The binder covers a target surface formed by helices and an adjoining loop, where exposed leucine and phenylalanine side chains lie among charged residues. The target is a HEPN domain-containing protein from the Cyanobacteriota/Melainabacteria group, and the starting design is a 92-residue minibinder.

Target sequence: MAVDRKIMAKTYRLKSDESYKAACKSLDEQMYRAVCNRSWYAVMQIITAATYEDLTEVPVPADGKPNWKHERQSSLFRFLAKKHQLPKEQRGLAAEIDIMRERRNDADYVSPNERHANAQSAKRSLETAEKVRAAIFKLIGNRWDAHVQTVLAKDISNG

Starting design: LNLTEEQILAQFRAFVERNPSYSKAEQVQNFFFLVTLQDPDPTADDADFDFLLTEEEKAALAGASLEEQKAFLLERVRAYVAFKEEMRRRRQ

This is the structural model for those sequences.
């Protein structure tokens, strides 16, 4: 019954890595809706990983309705960012998380609103995913494997 | 929030037992945030509610009994419920 929280955190971190790579490849292939979709999941998955690592529990919906998790991602990020005293600039990413959620909704379900199915929107979602992932890695990177430490060192140096 | 205060306190006691490595302030703070994630009506206004304890509040809880933690938790839950009611009224 009990799930190892470190295993769950690692699993979601790896899922986020895969989603992020898929978003990058989709952008290379000009599949802008796919970029918005995969960028969103990369964000949701990395925040979920951090939740398992730092809050030790994620509320499990009795009926397995994941939609409330989508709406809660910016709140989770804001709480974690404030708790760990990330710079105010990085805490402001919570608003960008809400915006990219809406871009993903438009990309998946609202066909008449095609203005978000373009390179600019896709790039902005991918940038938000990159920034949110980097912020999360900085927040809990010391508790993760060497891959996380390499990512954080690269992002800080910004060579 | 679809939980009674009695249900919240029962869940809090279980959370404390599962997380003995948290400080008493962290037990209250982290549980409070996690339970509000079950609110069926999330809104953008939720960003205006401060879920973190101040340093003064953390210090006050450092030596707290379980009953003192429960009392503090309920005050925060009531503040959260009042906040949500006010935001709902403003939308009407």
């Amino acid at each position: 019954m009990a799930v190892d929280r470190k295993i769950m955190a690692k699993t979601y971190r790896l899922k986020s890595d895969e989603s992020y790579k898929a978003a990058c490849k989709s952008l290379d292939e000009q599949m802008y809706r796919a970029v918005c979709n995969r960028s969103w999941y990369a964000v949701m998955q990395i925040i979920t990983a951090a939740t398992y690592e730092d809050l030790t529990e994620v509320p499990v919906p009795a009926d397995g309705k994941p939609n409330w998790k989508h709406e809660r991602q910016s709140s989770l990020f804001r709480f974690l960012a404030k708790k760990h005293q990330l710079p105010k600039e990085q805490r402001g990413l919570a608003a960008e998380i809400d915006i990219m959620r809406e871009r993903r909704n438009d990309a998946d379900y609202v066909s008449p609103n095609e203005r978000h199915a373009n390179a600019q929107s896709a790039k902005r979602s991918l940038e938000t995913a990159e920034k949110v992932r980097a912020a999360i890695f900085k927040l809990i990177g010391n508790r993760w494997d060497a891959h996380v430490q390499t990512v954080l060192a690269k992002d800080i140096s910004n060579g | 929030l679809n939980l009674t205060e009695e249900q919240i306190l029962a869940q809090f006691r279980a959370f404390v037992e599962r997380n003995p490595s948290y400080s008493k302030a962290e037990q209250v703070q982290n549980f409070f945030f996690l339970v509000t994630l079950q609110d069926p009506d999330p809104t953008a206004d939720d960003a205006d509610f401060d879920f973190l304890l101040t340093e003064e509040e953390k210090a006050a809880l450092a030596g707290a009994s379980l009953e003192e933690q429960k009392a503090f938790l309920l005050e925060r839950v009531r503040a959260y419920v009042a906040f949500k009611e006010e935001m709902r009224r403003r939308r009407q």

All structures, and all gains, losses and ties in binding, are computed rather than measured. Each variant is built on the incumbent, the best design up to that point, and compared with it. Mutations always refer to the binder.

## Variant 1: L37R

Once L37R is in the sequence, predicted affinity is lower. Binder Leu37, in helix 2, rests against target Pro59, Arg72 and Leu76, and its backbone hydrogen-bonds to Arg72. The variant cannot be placed reliably on the target. Arginine plausibly suits the site poorly because it brings charge to a nonpolar contact beside another arginine.

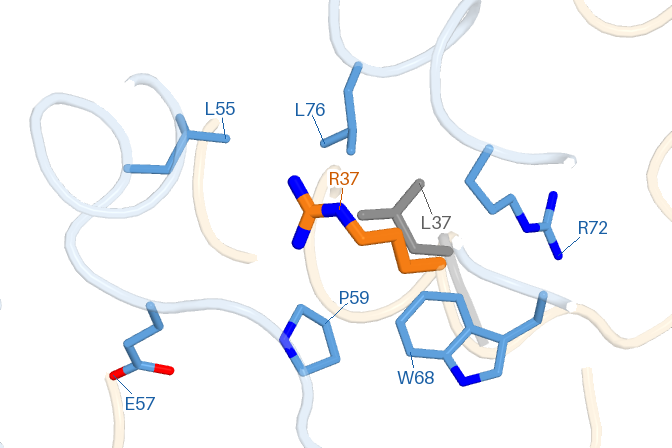
L37R overlaid on the earlier pose near Pro59, Arg72 and Leu76, with the old side chain gray, the new one orange and target residues blue. Each close-up shows one of several predicted models, with close polar atoms joined by dashes; the text goes by what most predictions agree on, which may be fewer bonds.

## Variant 2: F33S and L52R

Assuming the binder acquires F33S and L52R, the complex is expected to be far less stable. Binder Phe33, in helix 2, covers target Leu55, Ser75, Leu76 and Phe79, while loop residue Leu52 meets target Phe79, Lys82 and Lys83. No dependable pose emerges. Both mutations remove hydrophobic cover from Phe79, and this pair cannot separate their effects.

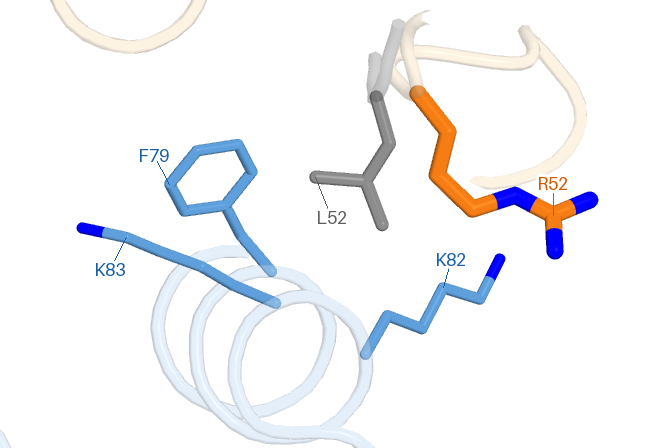
L52R overlaid on the earlier pose beside target Phe79, Lys82 and Lys83.

## Variant 3: N19H and Q38I

The variant with N19H and Q38I is modelled as a much weaker binder. Loop residue Asn19 hydrogen-bonds to target Thr56, and Gln38 in helix 2 only grazes target Arg72. The new binding geometry is uncertain. Histidine may disrupt the hydrogen bond, or β-branched isoleucine may fit the helix poorly.

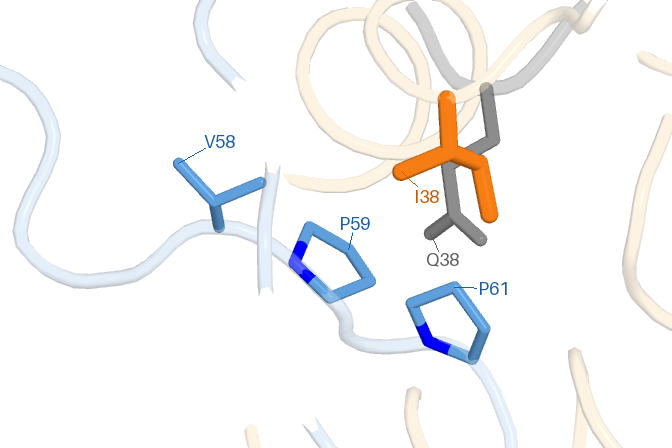
Q38I with target Val58, Pro59 and Pro61.

## Variant 4: F33A and P42Y

When F33A and P42Y enter the incumbent, predicted binding is greatly weakened. Alanine strips away the ring at position 33, and tyrosine replaces a loop proline lying against target Glu71 and Arg72. The pose is unresolved. Lost hydrophobic burial is a reasonable explanation, although the tyrosine's share is unknown.

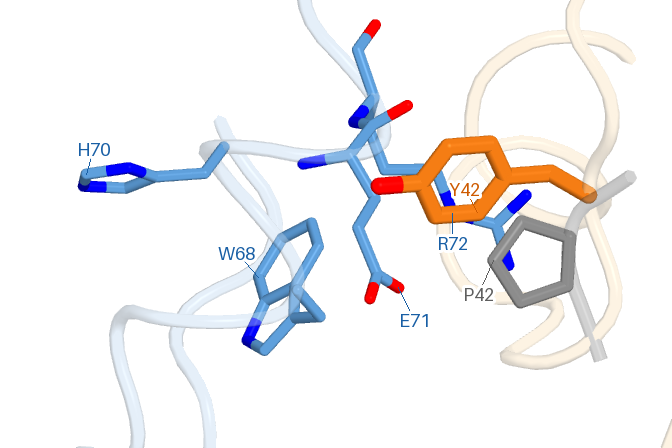
P42Y overlaid on the earlier pose near target Trp68, Glu71 and Arg72.

## Variant 5: L52R

L52R, placed alone in the incumbent, shifts predicted binding very unfavorably. The model again settles on no trustworthy complex, so this mutation is damaging even with Phe33 intact. Arginine probably covers target Phe79 poorly and is repelled by target Lys82 and Lys83.

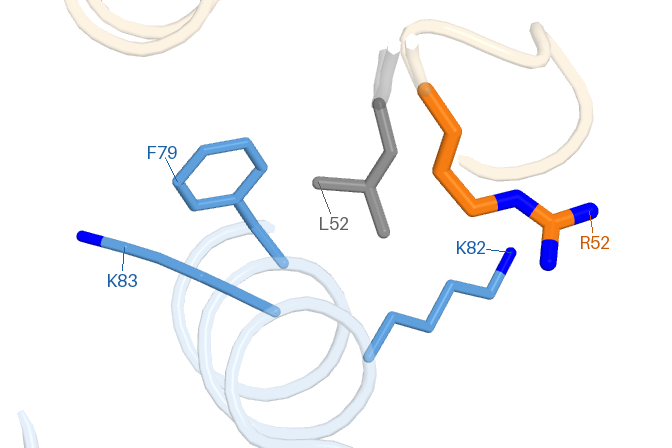
L52R overlaid on the earlier pose, facing target Phe79, Lys82 and Lys83.

## Variant 6: F33E and L34Y

What F33E and L34Y produce is much weaker predicted binding. In helix 2, glutamate replaces the ring over target Leu76 and Phe79, and tyrosine enlarges the leucine that touches target Pro59. The new contacts cannot be trusted. Burying a carboxylate is likely costly, but crowding by tyrosine may also contribute.

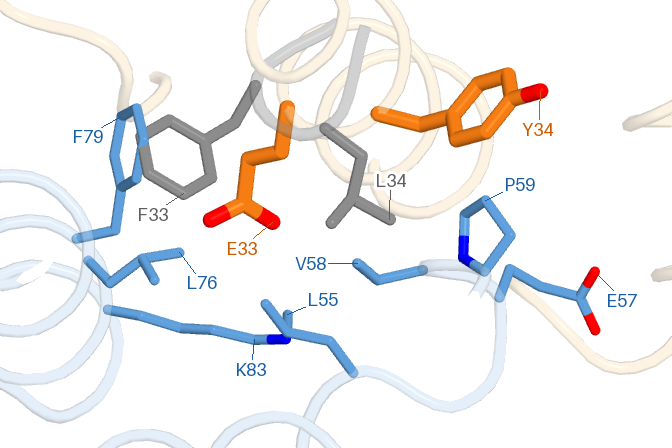
F33E and L34Y with target Leu55, Pro59, Leu76 and Phe79.

## Variant 7: N30M and P42E

With N30M and P42E in the sequence, computed affinity is far lower. Binder Asn30, in helix 2, lies against target Leu55, and Pro42 adjoins target Glu71 and Arg72. No clear pose is found. Methionine removes a polar group, while glutamate loosens the loop and could repel Glu71. Either might be responsible.

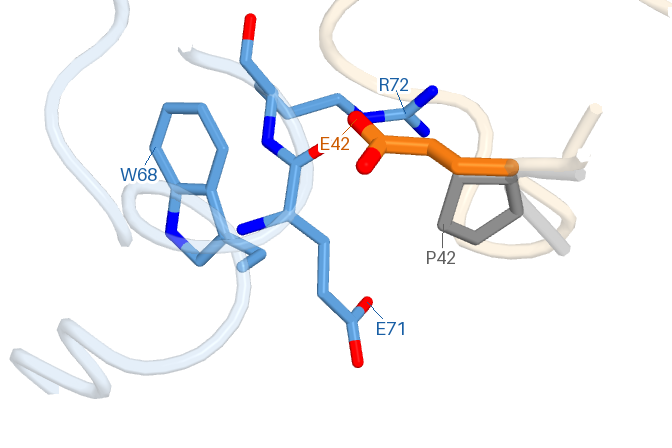
P42E overlaid on the earlier pose near target Trp68, Glu71 and Arg72.

## Variant 8: R18N and A47W

If the binder acquires R18N and A47W, the modelled complex is much less stable. Arg18 in helix 1 forms a salt bridge with target Glu57, and Ala47 in helix 3 sits against target Arg78. The variant's placement is unreliable. Asparagine cannot supply the charge, and tryptophan may be too large for the alanine's space.

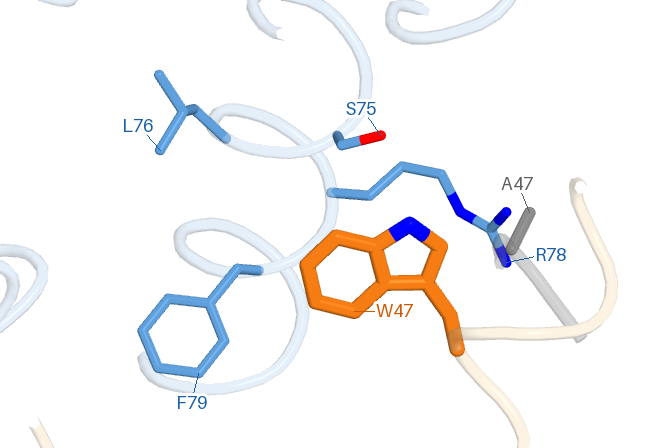
A47W with target Ser75, Leu76, Arg78 and Phe79.

## Variant 9: E26D and A79E

The variant carrying E26D and A79E appears, in the model, to bind about as well as before. Neither position, in helices 2 and 5 respectively, holds a steady target contact before or after. Elsewhere, the backbone of binder Leu37 gains a hydrogen bond to target Asn67, and binder Asp46 loses its salt bridge with target Arg72. The starting design remains the incumbent.

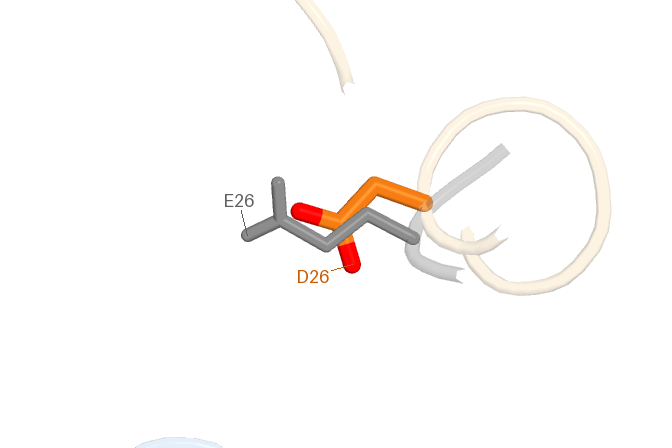
E26D, with no target residue close enough to be drawn.

## Variant 10: Y22K

When Y22K is introduced, predicted binding is greatly improved. Lysine keeps this loop position's hydrogen bond to the backbone of target Asp54 but gives up the tyrosine's contact with target Thr56.

The interface also shifts. Binder Glu26 gains a salt bridge and Asn30 a hydrogen bond, both with target Lys83, although Glu26 now lies near the like-charged Asp54. Binder Phe15 loses its contact with target Glu57, and the Asp46 salt bridge to Arg72 disappears. A flexible, positive side chain may suit the acidic Asp54 and let helix 2 settle toward Lys83. Y22K is carried forward.

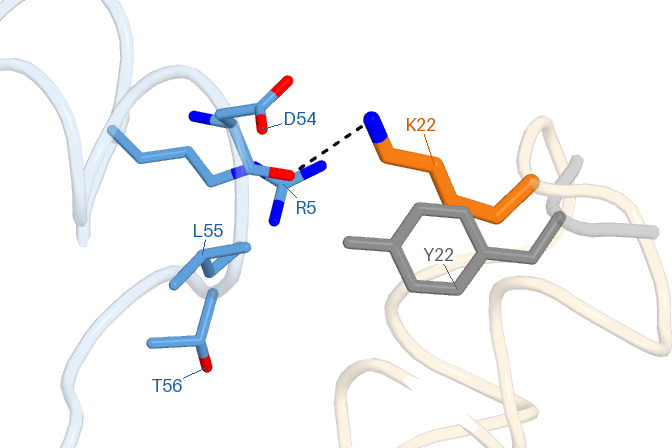
Y22K with target Arg5, Asp54, Leu55 and Thr56.

## Variant 11: E26W and Q29Y

E26W and Q29Y, placed in the incumbent, move predicted binding sharply downward. Tryptophan removes the new salt bridge between binder Glu26 and target Lys83, and tyrosine replaces a helix 2 glutamine resting on target Phe79. With no credible pose, lost charge pairing and excess bulk both remain possible causes.

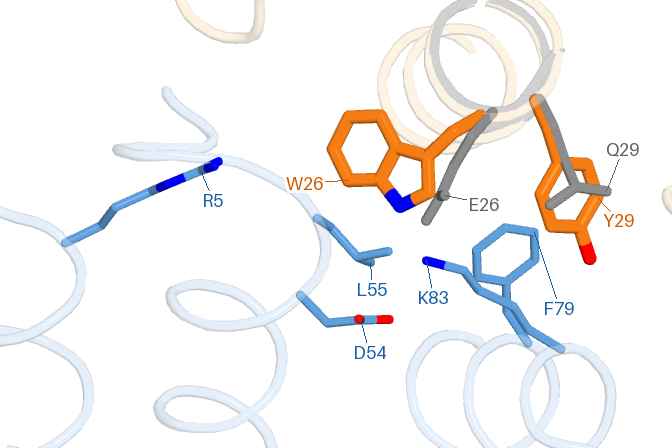
E26W and Q29Y overlaid on the earlier pose near target Asp54, Phe79 and Lys83.

## Variant 12: A47Q and L52D

The result of A47Q and L52D is far weaker computed binding. Glutamine adds length next to target Arg78, and aspartate replaces the leucine against target Phe79, Lys82 and Lys83. The geometry is again undetermined. Together with L52R, this suggests that position 52 needs nonpolar surface more than a charge matching the lysines, although A47Q confounds the comparison.

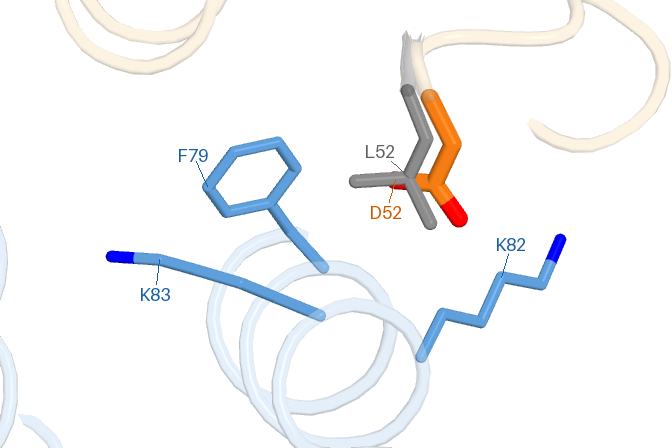
L52D overlaid on the earlier pose beside target Phe79, Lys82 and Lys83.

## Variant 13: P42F and L52I

Once P42F and L52I are in the sequence, predicted affinity is higher. Binder Phe42 keeps the proline's contact with target Arg72, reaches target Ser75 and adds a backbone hydrogen bond to Arg72. Ile52 preserves the leucine's contacts with target Phe79, Lys82 and Lys83.

An aromatic ring can lie favorably along an arginine, but neither mutation is tested alone. The earlier, similar P42Y came with F33A, which may have masked its effect. Both new mutations are retained.

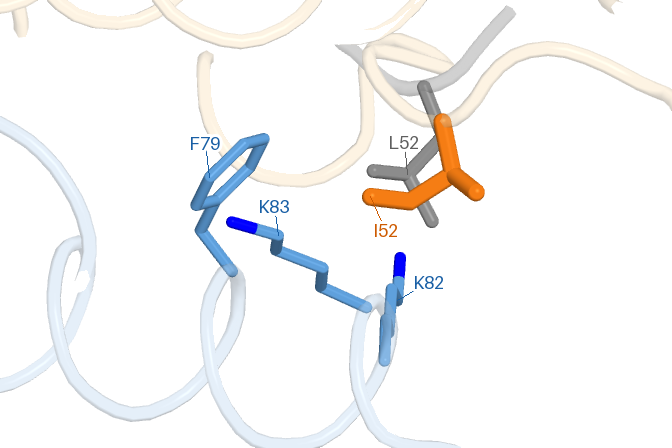
L52I with target Phe79, Lys82 and Lys83.

## Variant 14: Q38M and P40Y

Assuming the binder gains Q38M and P40Y, the complex is predicted to be less stable. Binder Gln38 only brushes target Pro59 and Trp68, whereas Met38 makes firmer contact with Pro59 and Asn67. In the loop, Pro40 skims target Arg72, and Tyr40 adds only a glancing contact with target Asp63. Binder Phe42 loses its backbone hydrogen bond to Arg72, while binder Lys22 moves away from the like-charged target Arg143. Disturbing the loop may cost more than the added packing returns.

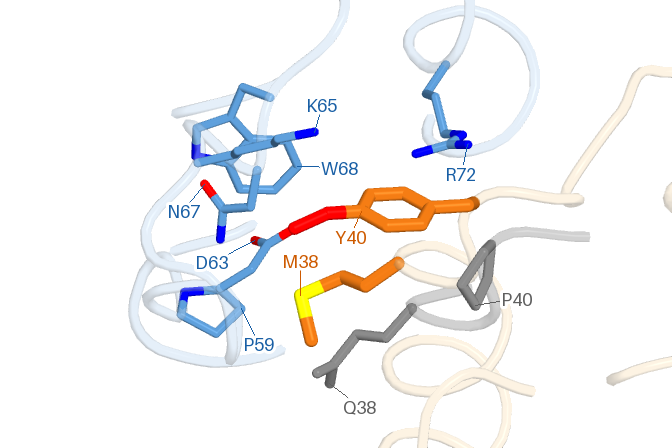
Q38M and P40Y with target Pro59, Asp63, Asn67, Trp68 and Arg72.

## Variant 15: F33L and Q38M

The variant with F33L and Q38M is modelled as a far weaker binder. Leucine replaces the ring on target Leu76 and Phe79, and no convincing pose remains. Because Q38M was compatible with a defined complex in variant 14, suspicion falls on F33L. Hydrophobicity alone may be insufficient at position 33.

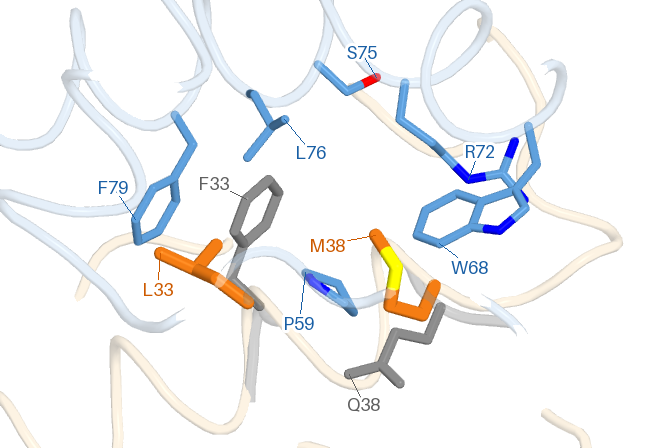
Q38M and F33L overlaid on the earlier pose near target Pro59, Trp68, Leu76 and Phe79.

## Variant 16: N30D and E75R

When N30D and E75R are introduced, computed binding is improved. Binder Asp30 keeps the asparagine's contact with target Leu55 and forms a salt bridge with target Lys83. Position 75, in binder helix 5, has no steady target contact in either form. Meanwhile, binder Lys22 loses a salt bridge with target Asp54 present in the incumbent, and trades proximity to target Arg143 for proximity to Arg5. The new pairing with Lys83 is the likeliest benefit, though an indirect effect of E75R cannot be excluded. Both mutations are carried forward.

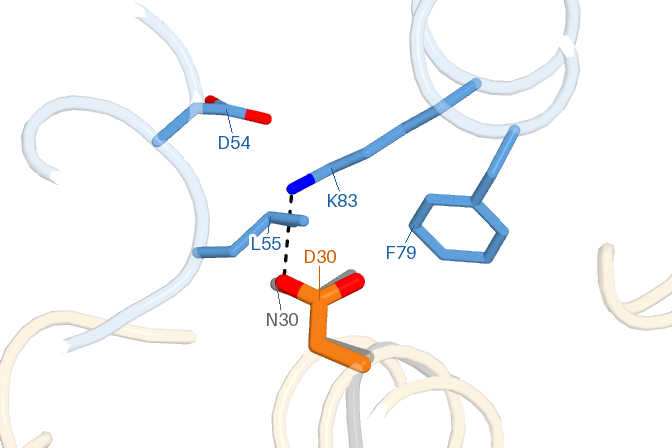
N30D with target Asp54, Leu55, Phe79 and Lys83.

## Variant 17: F15D and N19Q

F15D and N19Q, placed in the incumbent, shift predicted binding unfavorably. Binder Phe15 in helix 1 lightly touches target Leu55 and Thr56, whereas Asp15 contacts Thr56 and hydrogen-bonds to it. Gln19 keeps the hydrogen bond that Asn19 now makes to target Arg5 and adds one to the backbone of Leu55. Binder Lys22 also moves clear of Arg5. These apparently favorable changes do not explain the decline.

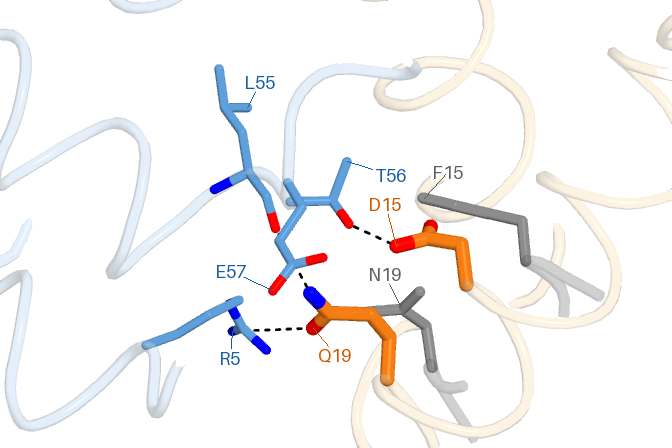
N19Q and F15D with target Arg5, Leu55, Thr56 and Glu57.

## The resulting design

The best design is variant 16, which carries Y22K, N30D, P42F, L52I and E75R. It has a confidently modelled interface and is predicted to bind far better than the starting design.

Final sequence: LNLTEEQILAQFRAFVERNPSKSKAEQVQDFFFLVTLQDPDFTADDADFDFILTEEEKAALAGASLEEQKAFLLRRVRAYVAFKEEMRRRRQ

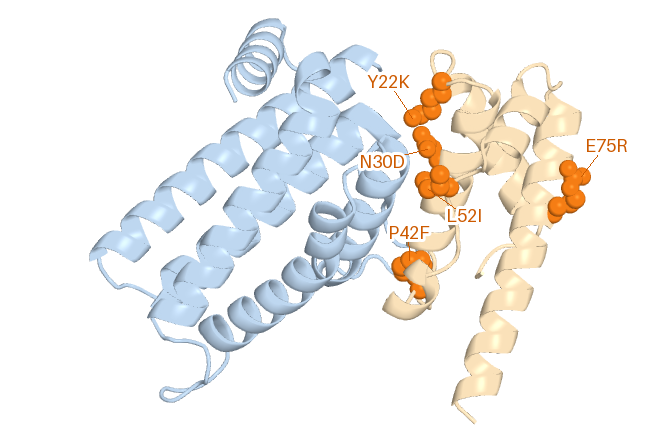
The final complex, with the target pale blue, the binder pale orange and side chains that differ from the start shown as orange spheres.

## What the target asks of a binder

The predictions favor hydrophobic cover for target Leu76 and Phe79, with phenylalanine at binder position 33, leucine at 37 and a branched nonpolar residue at 52. Binder Gln29 and Phe51 also border Phe79. Along target Arg72, the favored design has Phe42 and backbone hydrogen bonds from Leu37 and Asp39.

Around this core, the models favor lysine at binder position 22, by the backbone of target Asp54, acidic residues at 26 and 30 facing target Lys83, and Arg18 paired with target Glu57. Of these, only Lys22 is supported by a single mutation.

The predictions disfavor arginine at 37 or 52. On the evidence of paired mutations, they also disfavor replacing Phe33, placing aspartate at 52, and adding bulk at 26, 29 or 47. Extra peripheral contacts do not by themselves improve predicted binding.